Interviewer: The target is a xylose isomerase-like TIM barrel domain-containing protein from Mucorineae: MPAAIVDNLICSISKYLPNYQKSVKNLIHEGYEIVGYARKSPGDEDENDRIRLLQDMINNLSERSFAQRIYVSPSSCASTPFFERDLKRNDNIMGKLENIRGNSQDMLEYLSSVDHDICLTSIDFAGLTSRTNDIIQLVEDNPSIKKIAIDTFAISNEVFLFDADSLKMDDKLLENFNCRKQLF

The starting design is a 71-residue minibinder: SEAAQRRLLAKHIATQLRKLARALAREEMRENGPQDPERVYQDQLRYVSRRNKKLHPDPEVARLVAQELGL

A model of the two together, with the target as the first chain:
């Protein structure tokens, strides 16, 4: 690999997180609230490991994206529609998490009640949903959501910032949520 | 705080420089034949860390990155 290409990659790596964080700070200055959402699929890991992994996601949303309110689905599939998540409460796991406001049902209630602009952020595309229709329904049902930010830190070290209106109108942007891209 | 943000940034850069060094090591061994993978990786890691130190605009972040990499 040519040295000039290596230097360009190093510069891109160095600027990526600060540029993203500058964009988020600009949104906050414009009156946006940054709302974080973390999801963990059902699985066999013990409860303490699940809590630790969820807490790492919560901390990343707070530190990297400046999320001011964070909601958590402690055991929901990416393919489950948002309105069906967390219908069975898990007060034990939720009570052991720090810096959260509630589950996905609490998030949907909050989003429907606000009259200011929201940037909704998650870790990975599947961390929000694996279904394009769920994104369309979410943004149509919650017009306060003006931006969606996807932090793929663990997979590709990219952050994607979308206009909610563009997602409703552009099938190419929506395909990011339909693809099962997993880091192996 | 600024110090906490510098540490967060340094951890991010260190993680990505490790990935870059692994990719460069795979390319080196693909092009120039089998070698000790860990030695080739460490050579590439020192290389990208030196380039980052020269290129990064904040010397304290570059120092923290090298520290994160164990260099």
């Amino acid at each position: 690999m040519p040295a000039a290409i290596v230097d360009n990659l190093i510069c891109s790596i160095s600027k990526y997180l600060p540029n993203y964080q500058k964009s988020v700070k600009n949104l906050i200055h414009e009156g946006y609230e940054i709302v974080g959402y973390a999801r963990k699929s059902p699985g066999d890991e013990d409860e303490n490991d699940r809590i630790r992994l969820l807490q790492d996601m919560i901390n990343n949303l707070s530190e990297r994206s400046f999320a001011q309110r964070i909601y958590v689905s402690p055991s929901s599939c990416a393919s489950t529609p948002f309105f069906e998540r967390d219908l069975k409460r898990n007060d034990n796991i939720m009570g052991k998490l720090e810096n959260i406001r509630g589950n996905s049902q609490d998030m949907l209630e909050y989003l429907s009640s606000v009259d200011h602009d929201i940037c909704l952020t998650s870790i990975d595309f599947a961390g929000l949903t694996s279904r394009t229709n769920d994104i369309i329904q979410l943004v149509e049902d919650n017009p306060s959501i003006k931006k969606i930010a996807i932090d793929t830190f663990a997979i590709s070290n990219e952050v994607f910032l979308f206009d909610a209106d563009s997602l409703k109108m552009d099938d190419k942007l929506l395909e990011n949520f339909n693809c099962r891209k997993q880091l192996f | 705080s600024e110090a906490a943000q510098r540490r967060l940034l340094a951890k991010h850069i260190a993680t990505q420089l490790r990935k870059l060094a692994r990719a460069l090591a795979r390319e080196e061994m693909r092009e120039n034949g089998p070698q000790d993978p860990e030695r080739v990786y460490q050579d590439q890691l020192r290389y990208v860390s030196r380039r980052n130190k020269k290129l990064h605009p904040d010397p304290e972040v570059a120092r923290l990155v090298a520290q994160e990499l164990g260099l």

Where do they meet?

Designer: The binder's first helix lies along target residues including M1, V6, I13, L17, E63 and F153. Its second meets target V6, D7, I10, C11 and S14. All structures and outcomes here are computer predictions, not measurements.

Interviewer: Each trial mutates the parent sequence, the best binder so far. How would L55V change the interaction?

Designer: It likely wouldn't change predicted binding. On the second helix, valine still touches target D7, I10 and C11, as leucine does, so the shorter side chain seems sufficient, although binder V48 loses target I10. The parent sequence stays.

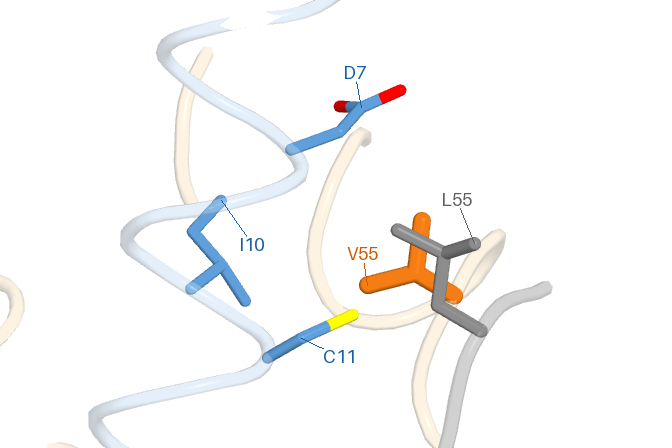
L55V beside target D7, I10 and C11, with the old side chain gray, the new one orange and target residues blue. The close-ups each come from a single predicted structure, whose polar contacts are dashed; a bond that most other predictions lack is treated as absent in the text.

Interviewer: Is the Q5N+L8M+L17E variant a stronger binder than the parent sequence?

Designer: No, it's predicted to be far weaker, and is dropped. In the parent's first helix, Q5 grazes target Q21, E63 and F66, L8 rests against target E63, and L17 skims target I10 and I13. The variant has no reliable placement, so its contacts are unknown. Glutamate beside two isoleucines could be costly, but no single mutation can be blamed.

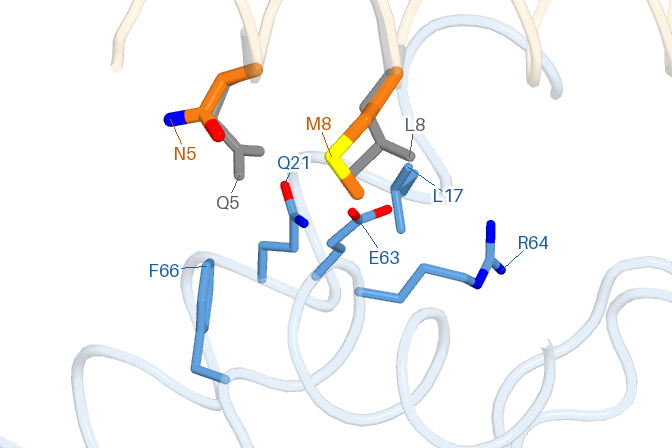
L8M and Q5N, laid onto the earlier pose, near target L17, Q21, E63, R64 and F66.

Interviewer: Does L8V improve binding, or is it a liability?

Designer: It improves predicted binding. Valine keeps leucine's contact with target E63, and binder K11 gains a salt bridge to that glutamate. Perhaps the smaller side chain lets the charges approach. L8V enters the parent sequence.

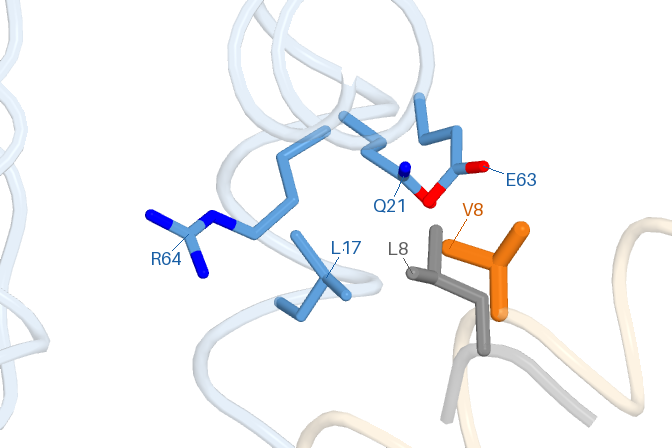
L8V with target L17, Q21, E63 and R64.

Interviewer: Where does H12S land relative to the parent sequence?

Designer: Far below it in predicted binding, so it's discarded. This first-helix histidine lies against target L17 and F153, while serine reaches only F153. Binder K11 loses its salt bridge and binder K19 its hydrogen bond to the target F153 backbone, despite new contacts elsewhere. Serine may be too short to fill the space.

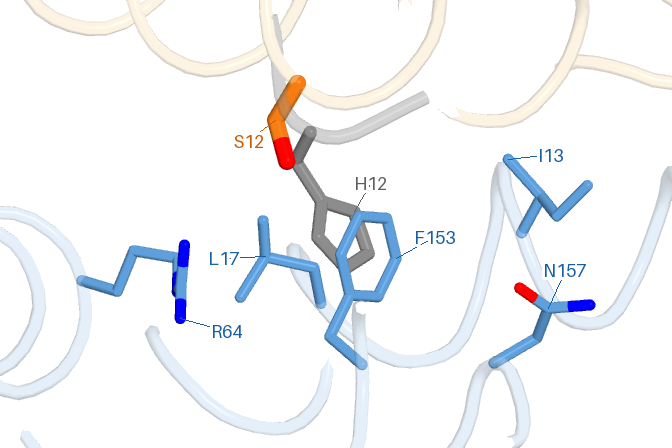
H12S among target I13, L17, R64, F153 and N157.

Interviewer: What would R51N do to the interaction?

Designer: It would weaken predicted binding greatly, so arginine stays. From the second helix, R51 forms a salt bridge with target D7 and leans on target I10. Asparagine, short and neutral, holds neither. Binder R50 and K54 pair with D7 instead, but apparently can't replace that combination of charge and packing.

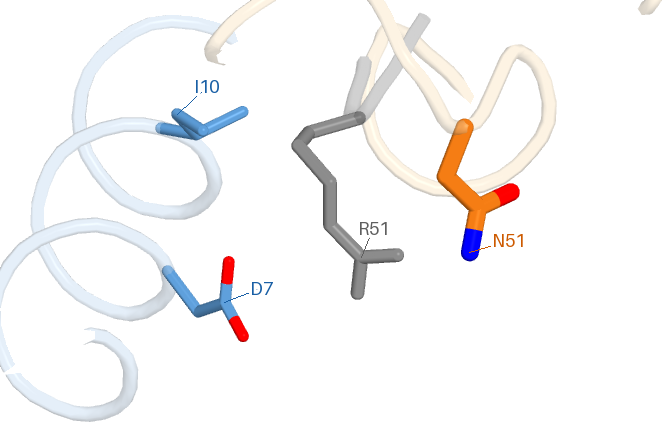
R51N with target D7 and I10.

Interviewer: Is Q16E+L24V+E27D stronger than the parent sequence?

Designer: No, the prediction is much weaker, and all three first-helix mutations are left behind. Q16 touches target I13 and N157 and hydrogen-bonds to the target F153 backbone. Glutamate, which can't donate that bond, keeps I13, touches target L17 and pairs with target R64. V24 retains target M1 but loses V6, while D27 holds M1 as E27 does. The whole binder shifts, and the cause can't be assigned to one mutation.

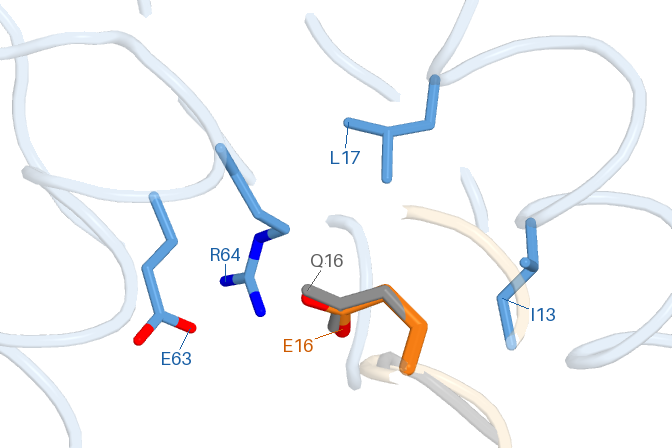
Q16E, with the old binder laid onto the new pose, near target I13, L17, E63 and R64.

Interviewer: Is L20I a help or a liability?

Designer: Neither; it's neutral in the prediction. This first-helix position trades target L9 for target I13, while binder Q16 and Y47 each lose a contact. One hydrophobic contact plausibly substitutes for another. Leucine stays.

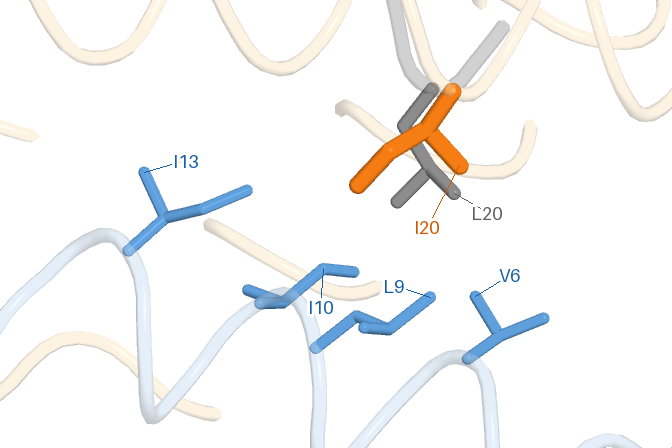
L20I beside target V6, L9, I10 and I13.

Interviewer: Where does H12N land against the parent sequence?

Designer: On par in predicted binding, so histidine remains. Asparagine gives up target F153 but keeps target L17, the reverse of serine. That suggests reaching L17 matters more here than having a ring.

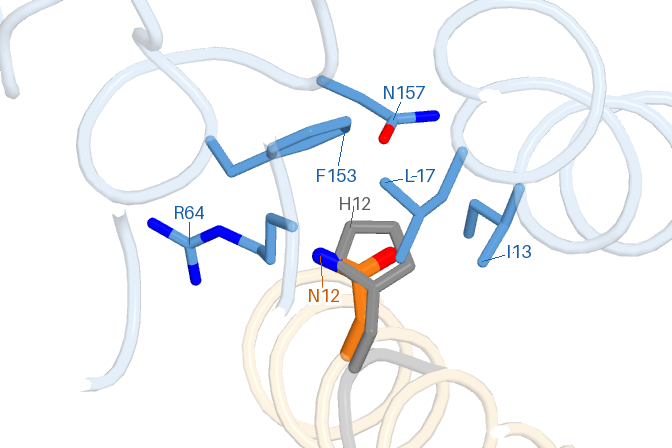
H12N among target I13, L17, R64, F153 and N157.

Interviewer: How would Y47N affect the interaction?

Designer: It likely wouldn't alter computed binding, and isn't kept. The second-helix tyrosine rests on target V6, whereas asparagine has no lasting target contact. The ring appears dispensable, perhaps because binder L24 also covers V6.

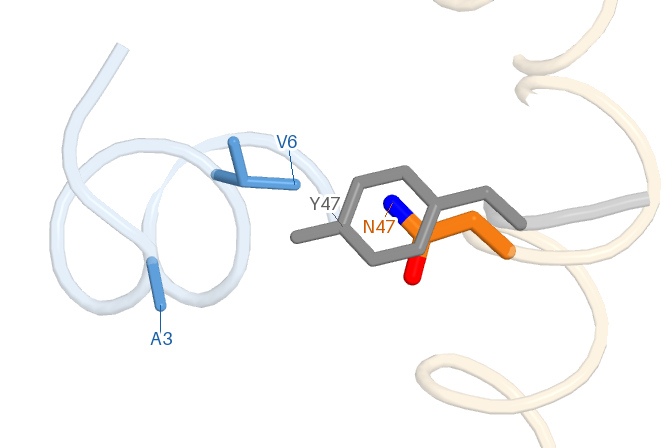
Y47N near target A3 and V6.

Interviewer: Does V8D bind more strongly than the parent sequence?

Designer: No, it's modelled as far weaker. Aspartate puts a negative charge beside target E63, where valine sits uncharged, so repulsion is the likely cause. Binder K11's salt bridge and K19's hydrogen bond also disappear. Valine stays.

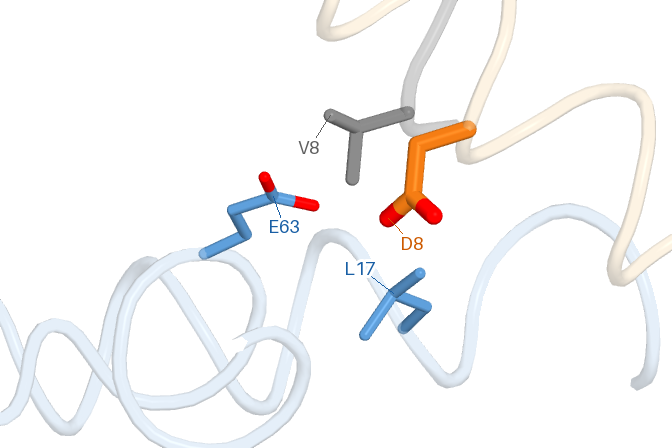
V8D with target L17 and E63.

Interviewer: Does K11H+L17F+H56E improve binding or hurt it?

Designer: Neither, by prediction, so the parent sequence stands. H11 loses lysine's salt bridge to target E63. Binder F17 packs against target I10 and I13, which leucine only skims. In the loop, E56 grazes target S14 just as histidine does. Gains and losses may cancel, but evidently a design can do without that salt bridge.

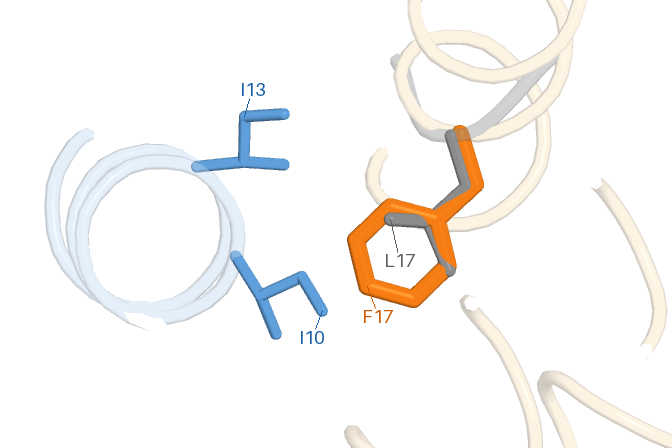
Binder mutation L17F beside target I10 and I13.

Interviewer: Where does N52D fall relative to the parent sequence?

Designer: Above it in predicted binding. In this parent, the second-helix asparagine lies against target I10; aspartate instead hydrogen-bonds to target S14, and a carboxylate is a good acceptor for a serine hydroxyl. The first helix also adjusts: binder Q5 gains target K25 and F66, and binder H12 bonds to target E63, though some contacts around target F153 and N157 go. The benefit may therefore be spread out. N52D is carried forward.

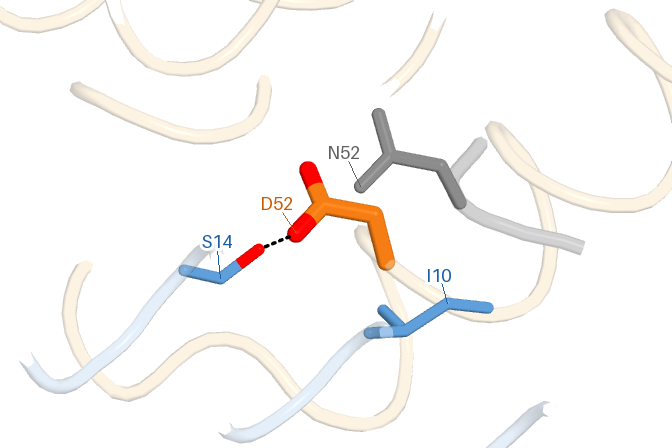
N52D with target I10 and S14.

Interviewer: How would Q16N+E31R+D52L change the interaction?

Designer: It would weaken predicted binding, so none is kept. N16 retains target I13 and a hydrogen bond to target N157, but loses glutamine's bonds to the target F153 and A154 backbone. R31 brushes target M1, where E31 has no stable contact. L52 exchanges the bond to target S14 for packing on target I10. Lost hydrogen bonds are a plausible cause, though the mutations aren't separated.

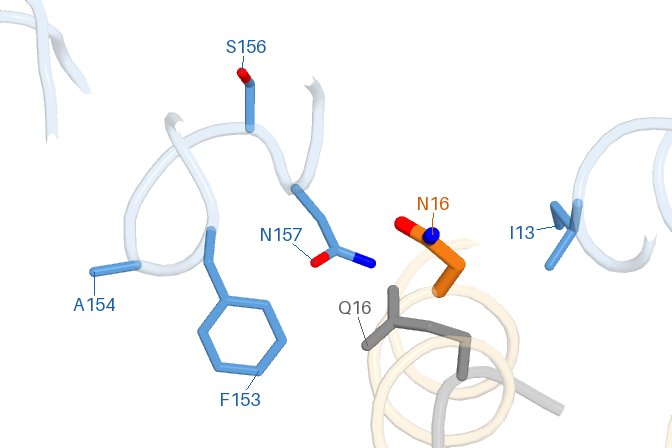
Q16N among target I13, F153, A154, S156 and N157.

Interviewer: Is L9N+Q16N+A23R a stronger binder than the parent sequence?

Designer: Yes, it's predicted to be stronger, and becomes the parent sequence. All three sit on the first helix. N9 keeps target L17, loses P18 and adds a hydrogen bond to Q21. N16 loses target A154, but still bonds to N157 and the F153 backbone, and now touches F184. R23 reaches target M1 and the L183 backbone, where alanine holds nothing, while binder E27 lets go of M1. Q16N thus appears in both a gain and a loss, and no mutation can take sole credit.

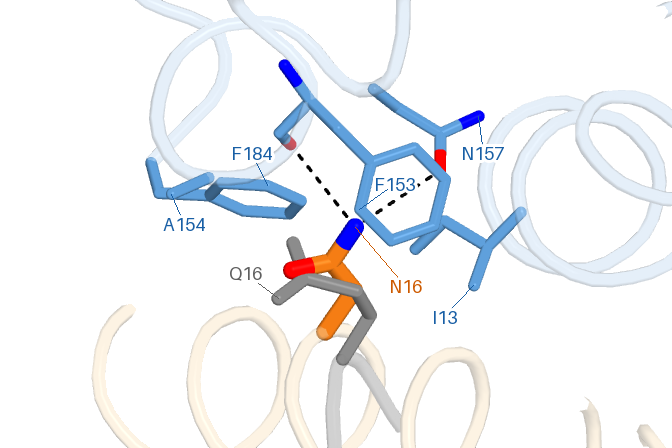
Q16N among target I13, F153, A154, N157 and F184.

Interviewer: Is R23L an improvement or a liability?

Designer: Neither; predicted binding is about the same, and arginine stays. Leucine loses the hydrogen bond to target L183 and only brushes that residue and M1, while binder E27 returns to M1. Arginine's contacts therefore seem nonessential to the preceding gain.

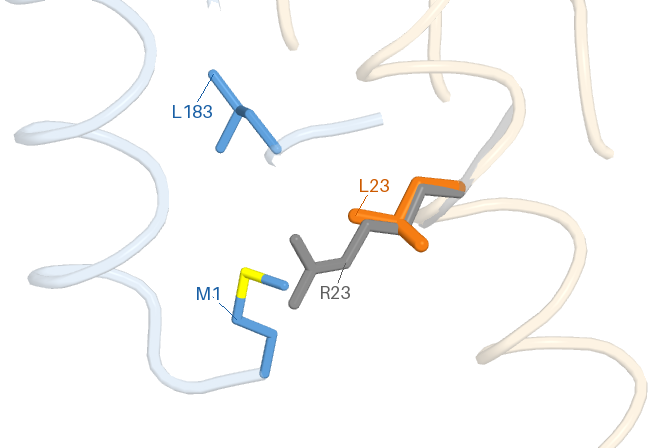
R23L near target M1 and L183.

Interviewer: Which design comes out best overall?

Designer: The one carrying L8V+L9N+Q16N+A23R+N52D, with a confidently modelled interface and far better predicted binding than the start: SEAAQRRVNAKHIATNLRKLARRLAREEMRENGPQDPERVYQDQLRYVSRRDKKLHPDPEVARLVAQELGL

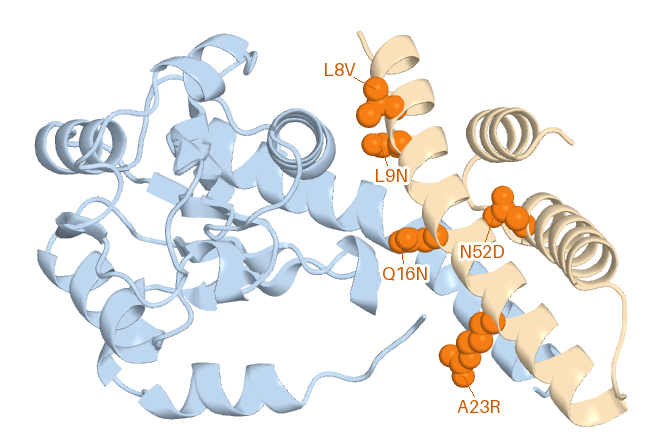
The final complex, target pale blue and binder pale orange, with side chains that differ from the start as orange spheres.

Interviewer: What does this target want from a binder?

Designer: The predictions favor a hydrophobic strip bordered by well-placed polar groups. Binder L17, L20, L24, V48 and L55 cover the target helix from V6 to I13. Beside them, position 51 favors a long, positive side chain spanning target D7 and I10, and position 52 an aspartate bonding to target S14. Position 8 favors a compact, uncharged valine next to target E63, and position 12 a side chain that reaches target L17, such as histidine or asparagine.

The best design also has asparagines at 9 and 16, bonding to target Q21 and to N157 and the F153 backbone, though neither is tested alone. Positions 20, 23, 47 and 55 tolerate the single substitutions tried. The predictions argue against negative charge at 8, serine at 12, and giving up the arginine at 51 for a short, neutral residue.